# A nanobody against an alphaproteobacterial toxin, edit by edit

The target was a toxin from Alphaproteobacteria.

Target sequence: MSEYRLTQDADDDLLKLFLYGFETFGLAQAEAYRQDMTRCFQLLADNPRLGRKADEFAPGARRHEHANHVIFYDEQRDGVLIIGIVHERSLRRLGGAKTDR

Starting nanobody, numbered sequentially along its chain: EVQLVESGGRLVRTGGSLRLSCAASGFTSISGFIGWFRQAPGKEREVVAAISTSNDGTWHADFVKGRFTISRDNAKNTVYLQMNSLKPEDTAVYYCAAWDLLATSDSGEPVLYWGQGTQVTVSS

Co-folded model of the target and the binder:
Amino acid sequence: MSEYRLTQDADDDLLKLFLYGFETFGLAQAEAYRQDMTRCFQLLADNPRLGRKADEFAPGARRHEHANHVIFYDEQRDGVLIIGIVHERSLRRLGGAKTDR
Amino acid sequence: EVQLVESGGRLVRTGGSLRLSCAASGFTSISGFIGWFRQAPGKEREVVAAISTSNDGTWHADFVKGRFTISRDNAKNTVYLQMNSLKPEDTAVYYCAAWDLLATSDSGEPVLYWGQGTQVTVSS
Repeated sequence: MSEYRLTQDADDDLLKLFLYGFETFGLAQAEAYRQDMTRCFQLLADNPRLGRKADEFAPGARRHEHANHVIFYDEQRDGVLIIGIVHERSLRRLGGAKTDR
Repeated sequence: EVQLVESGGRLVRTGGSLRLSCAASGFTSISGFIGWFRQAPGKEREVVAAISTSNDGTWHADFVKGRFTISRDNAKNTVYLQMNSLKPEDTAVYYCAAWDLLATSDSGEPVLYWGQGTQVTVSS
């Protein structure tokens, strides 16, 4: 079975989105969203080319939209490495600035 | 099996200090965080502070910043909450919780593990 792994930055992203969800919508919704996100990670691990190319984020990266977030990842021999999880509103604010830098 | 044991909750005066401890065991597979939550009577449980088990990064709720500090002793798998400048509003049951980010639940149940809670009471 294909596997997914998270970088330290992606672990931090996932923790932050869970804590935000917990504060805003409560435990049940935060946990449901976390579980749905991890199922999406497995989908990407099983289908590494599902996301579109995202070299603007990092060379060789891909991106996949899931709910209100975008998952950035690298293809790996045995699956994927999740390198970032960014809220779509943050991407609208930061997209031009990141690519200009 | 994951077990979380809190200690240190007691009665203190306004302006006092208190340190809560959470001893975590059985978590050879936990990859995520350990944190503190609290619940006052008639209110919903809220996040107080959290620390990442992978990189020791910390997060504190805005209502406790500058007063509470989470820390971790990696050698003993113990997480602490140092509580300073305590106010009557801080009166609550404080729960230790741990989250396995890589765990899945087929039943849809949360993968958060909860301790039994420790009562903190702040008097005038």

Every structure and binding effect that follows was computed, and none was measured.

## Trial 1: E109->G + P110->K

We begin in the binder's CDR3 with E109->G + P110->K. E109 made a backbone hydrogen bond to target Q35, and P110 rested against target E31. Predicted binding was reduced, and the model could not place the variant reliably. Glycine may have loosened the loop, though neither edit was tested alone.

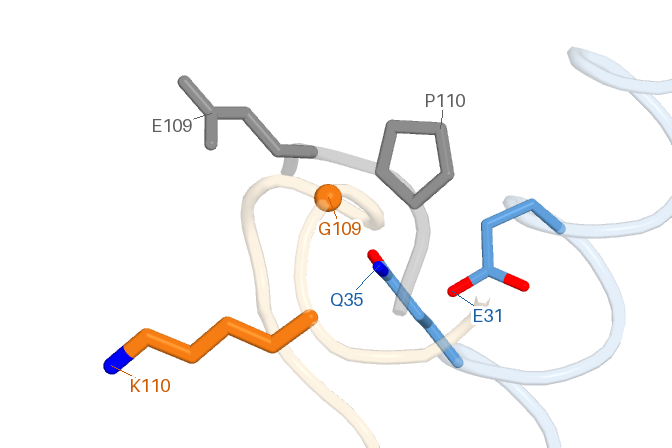
E109->G + P110->K laid onto the earlier pose near target E31 and Q35, with old side chains gray, new ones orange and target residues blue. Only one of the repeated predictions is pictured each time, with dashes for its possible hydrogen bonds; the discussion ignores those that don't recur across predictions.

## Trial 2: F33->I + V111->Y

Next came F33->I + V111->Y. In CDR1, F33 touched target L15 and F18, while V111 in CDR3 made a backbone hydrogen bond to target E31. Predicted affinity fell. With no dependable structure, we can only suspect that isoleucine covered the hydrophobic patch less well.

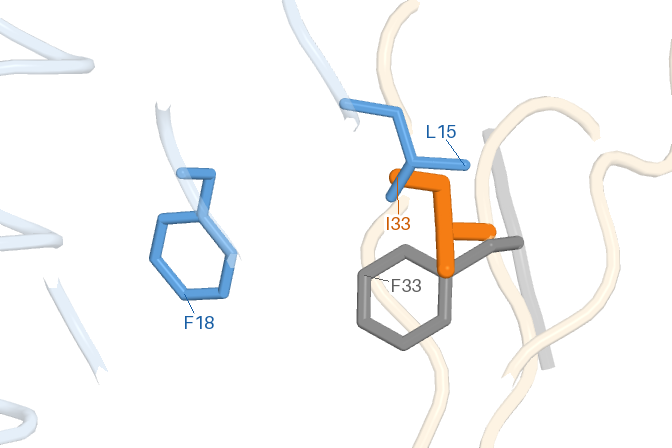
F33->I on the earlier pose, beside target L15 and F18.

## Trial 3: W59->D + L101->E

W59->D + L101->E introduced two acids. CDR2's W59 had lain against target L19 and E23, and CDR3's L101 against target L14. The result was a predicted loss, with an uncertain pose. Burying charge against leucines was probably costly.

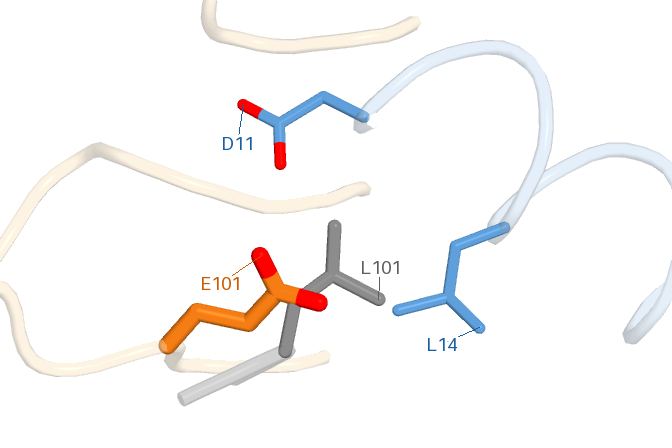
L101->E on the earlier pose, near target D11 and L14.

## Trial 4: W99->Q + L112->D

Now consider W99->Q + L112->D in CDR3. W99 contacted target F18 and R34, and L112 met target L27. This variant was predicted to bind worse. Its placement was unresolved, but polar side chains plausibly made poor partners for target F18 and L27.

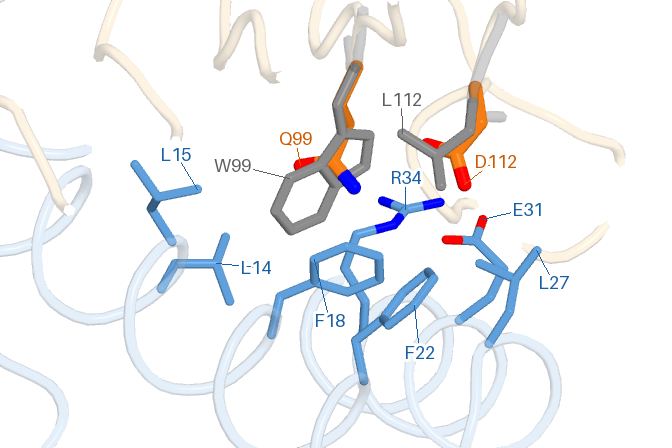
W99->Q + L112->D on the earlier pose, around target F18, L27 and R34.

## Trial 5: L102->F

L102->F enlarged a CDR3 residue that only grazed target Y4 and L6. By the model, the variant was less likely to bind. No trustworthy pose emerged, so crowding by the ring remained a guess.

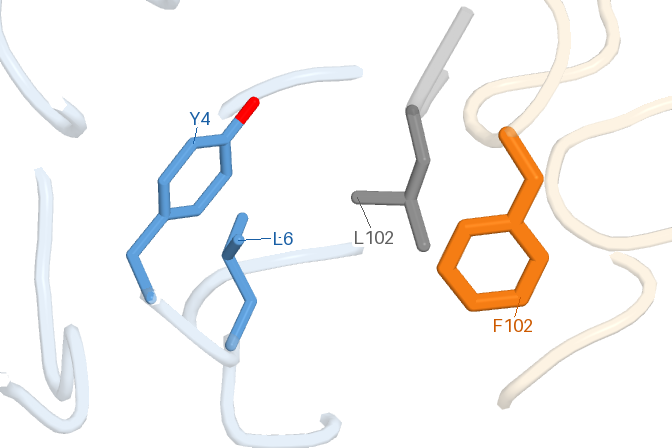
L102->F on the earlier pose, beside target Y4 and L6.

## Trial 6: N55->H + A103->D

N55->H + A103->D spanned two loops. N55 in CDR2 had no consistent partner, and A103 in CDR3 made a backbone hydrogen bond to target R34. Predicted affinity dropped. The new contacts were too uncertain to implicate either edit.

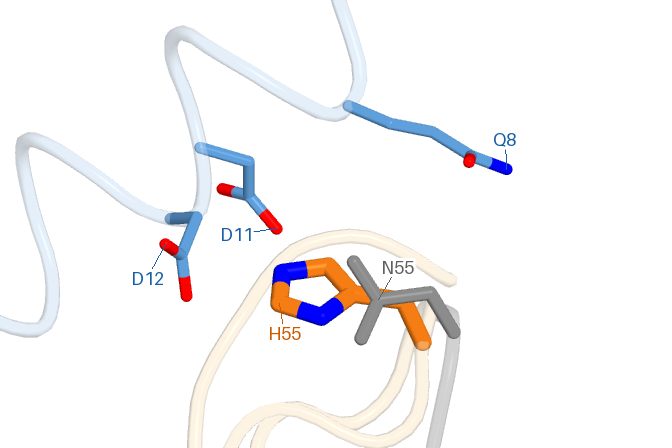
N55->H near target Q8, D11 and D12.

## Trial 7: L101->I + V111->Q

L101->I + V111->Q revisited the binder residues that met target L14 and E31, respectively. Predicted binding was reduced, so the starting design remained the current lead. The pose was unclear; isoleucine's branching, glutamine's polarity or both may have fitted poorly.

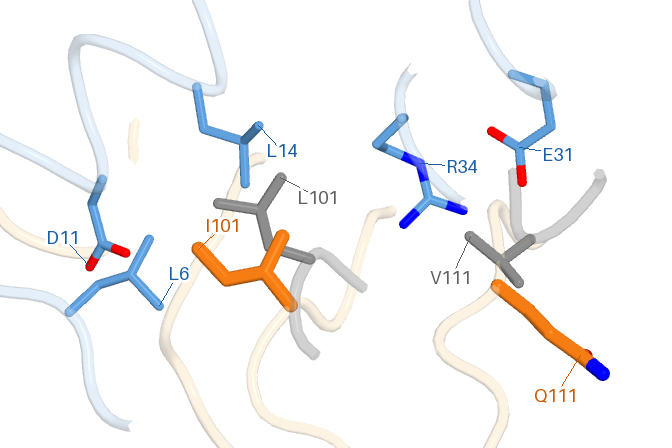
L101->I + V111->Q around target L14, E31 and R34.

## Trial 8: W99->V + P110->K

What about W99->V + P110->K? The tryptophan had leaned on target F18 and R34, the proline on target E31. Here was a large predicted gain, and the pair entered the current lead.

V99 still touched target F18, while K110 had no steady partner. Binder L101 now reached target F18 and V111 nestled against target E31, although E109 lost its backbone bond to target Q35. A smaller hydrophobic residue may have let the loop settle closer, perhaps helped by removing proline, but the credit belonged to the pair.

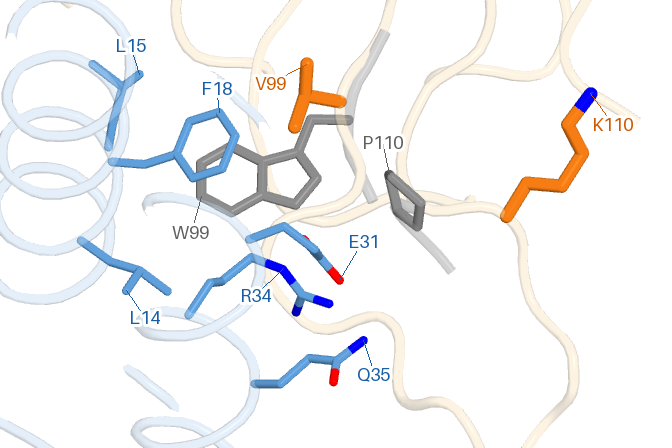
W99->V + P110->K around target F18, E31 and R34.

## Trial 9: W59->L

W59->L shrank the side chain covering target L19 and E23. Predicted affinity fell sharply, and the model found no convincing arrangement. Hydrophobicity alone was apparently insufficient here, and the broad ring probably mattered.

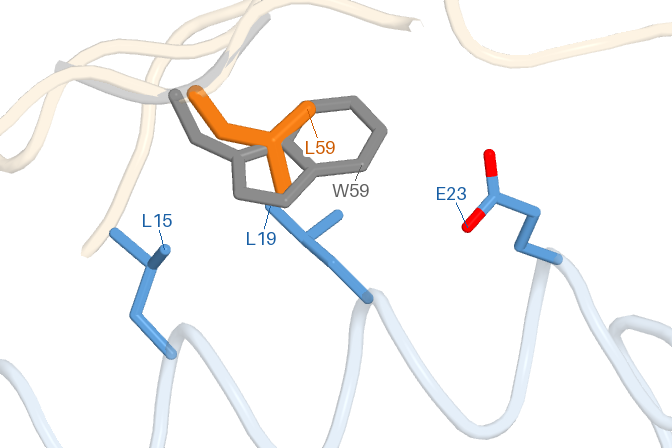
W59->L on the earlier pose, near target L15, L19 and E23.

## Trial 10: A103->Y

A103->Y put a ring on the residue whose backbone bonded to target R34. The variant was predicted to bind far worse. It could not be positioned with confidence, but tyrosine may have been too bulky so near the target helix.

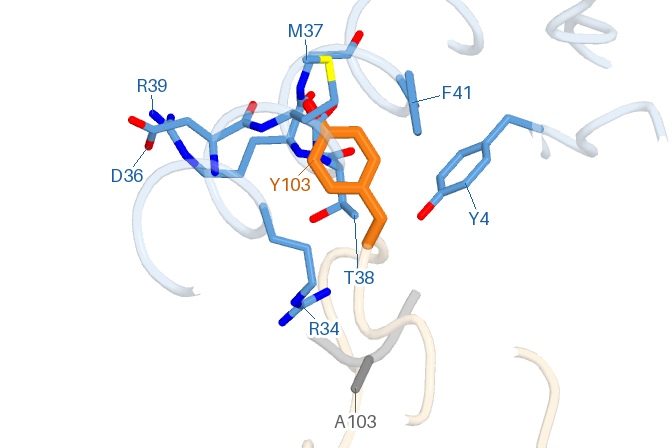
A103->Y on the earlier pose, around target Y4, R34, T38 and F41.

## Trial 11: V111->Y

V111->Y returned on its own, at a point when the valine touched target E31 and R34. Predicted binding was improved, and the edit was carried forward. Y111 lay against target E31. A ring might cover more surface, though these contacts alone did not explain the gain.

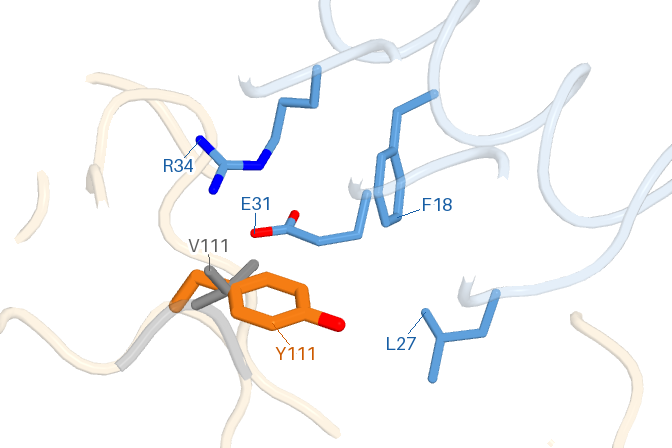
V111->Y among target F18, L27, E31 and R34.

## Trial 12: S31->H

Over in CDR1, S31->H replaced a serine hydrogen-bonded to target D11. Predicted affinity rose, and this became the current lead. Histidine kept the bond and also pressed against D11, as did binder S54. The likely benefit was a snugger fit around an existing polar contact.

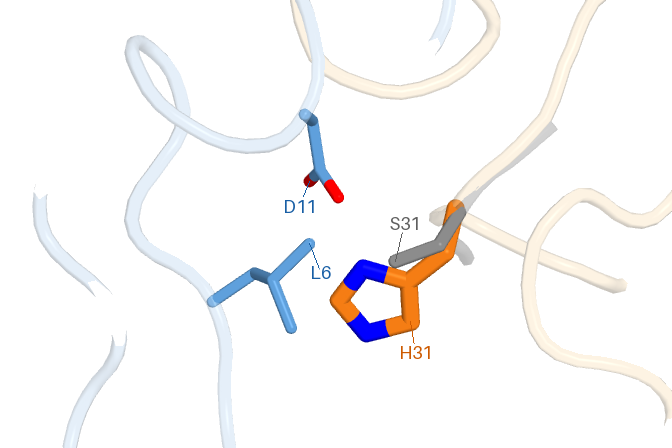
S31->H beside target L6 and D11.

## Trial 13: L101->R

L101->R changed a leucine that by now touched target L14, L15 and F18 and made a backbone hydrogen bond to target R34. A large predicted loss followed, with no reliable pose. As with glutamate earlier, charge probably did not suit this hydrophobic site.

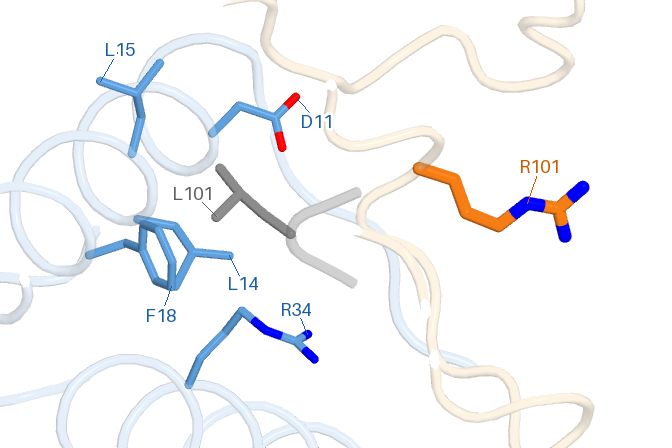
L101->R on the earlier pose, among target L14, L15, F18 and R34.

## Trial 14: T104->V

T104->V swapped a hydroxyl for a methyl on a CDR3 residue that merely brushed target T38. Predicted binding was essentially unchanged, and the current lead kept threonine. Valine skimmed target Y4, and binder S105 gained packing with target Q35. Position 104 seemed too peripheral for this swap to matter.

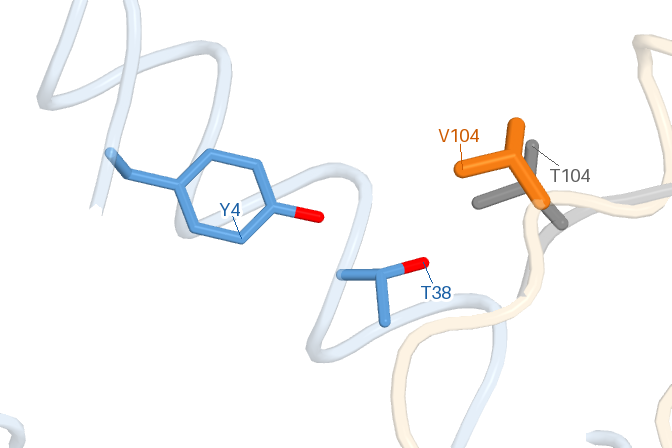
T104->V near target Y4 and T38.

## Trial 15: F33->M

With F33->M, a flexible chain replaced the ring spanning target L15, F18 and L19. The model judged binding less likely. Methionine reached only L15, suggesting that the ring's breadth was what bridged this patch.

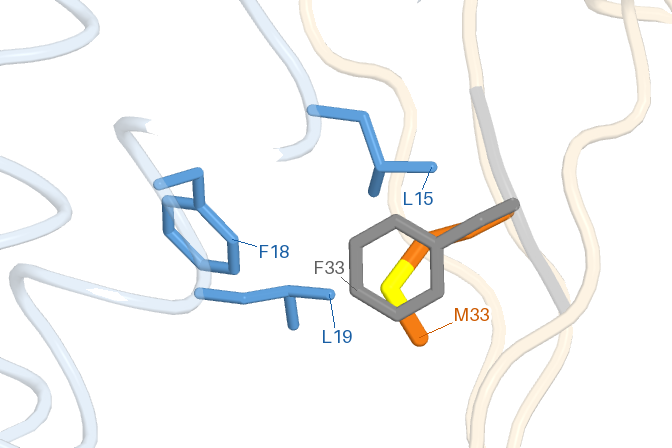
F33->M beside target L15, F18 and L19.

## Trial 16: A103->K

A103->K brings us back to the backbone bond with target R34. This was a predicted loss. The bond survived and binder L101 gained packing with R34, but binder Y111 lost a contact that it made with target F18 in the current lead. Since the aspartate and tyrosine variants also fared worse, size seemed a likelier cause than charge.

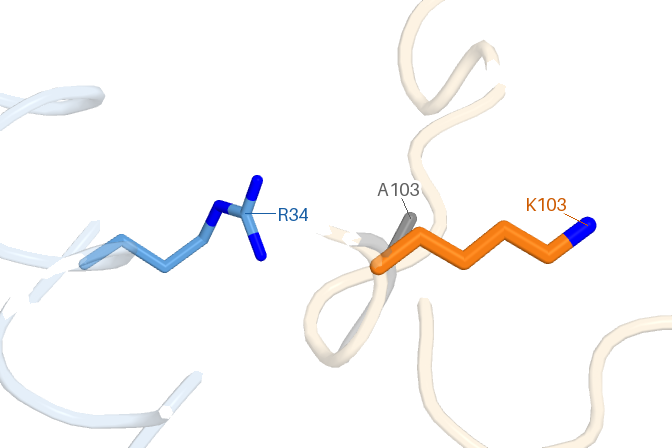
A103->K beside target R34.

## Trial 17: S105->E + L112->A

In CDR3, S105->E + L112->A altered a serine hydrogen-bonded to target Q35 and a leucine resting on target L27. Predicted binding was greatly reduced.

E105 touched Q35 without the bond, and A112 made no lasting contact. Binder V47 and S54 lost packing with target E23 and D11, respectively, although L101 gained some with target R34. Either the missing bond or the missing hydrophobic contact could have been responsible.

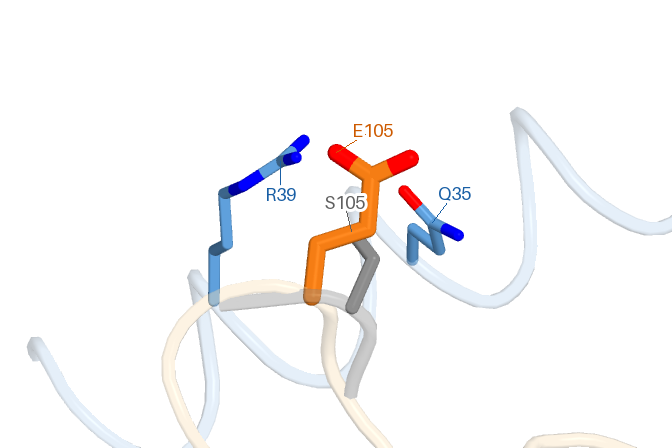
S105->E near target Q35 and R39.

## Trial 18: Y111->F

Y111->F removed the hydroxyl from a ring touching target F18, E31 and R34. Predicted affinity held about level, so tyrosine stayed. Phenylalanine retained those partners and added target L27, implying that the ring mattered more than its hydroxyl.

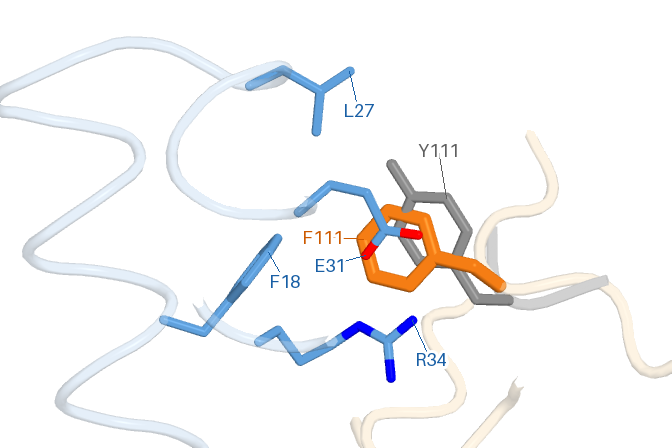
Y111->F among target F18, L27, E31 and R34.

## S31->H + W99->V + P110->K + V111->Y

The best design overall carried S31->H + W99->V + P110->K + V111->Y. It was predicted to bind far better than the start, with a confidently modelled interface.

Final sequence: EVQLVESGGRLVRTGGSLRLSCAASGFTSIHGFIGWFRQAPGKEREVVAAISTSNDGTWHADFVKGRFTISRDNAKNTVYLQMNSLKPEDTAVYYCAAVDLLATSDSGEKYLYWGQGTQVTVSS

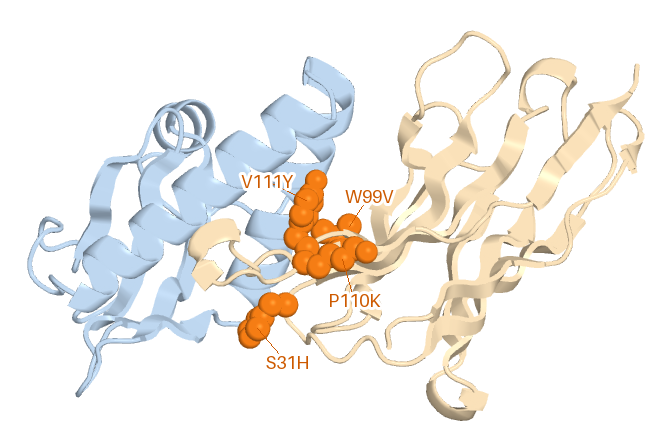
The whole final complex, with the target pale blue, the binder pale orange and side chains that differ from the start as orange spheres.

So what did this target want? The predictions favored well-fitted hydrophobic cover over its helical L14, L15, F18 and L19. On the binder, that meant broad aromatics at 33 and 59, leucine at 101, and valine at 99, tested only alongside K110. Framework F37 and V47, never edited, covered target F22, while binder L112 met target L27. Either tyrosine or phenylalanine served at 111.

Around that core, the predictions favored histidine at 31 against target D11 and a small residue at 103, whose backbone bonded to target R34. Binder S105 added a hydrogen bond to target Q35, and D106 a salt bridge to target R39. The things to avoid, by the model, were charge at 101, extra bulk at 102 or 103, loss of the rings at 33 or 59, and the combination S105->E + L112->A.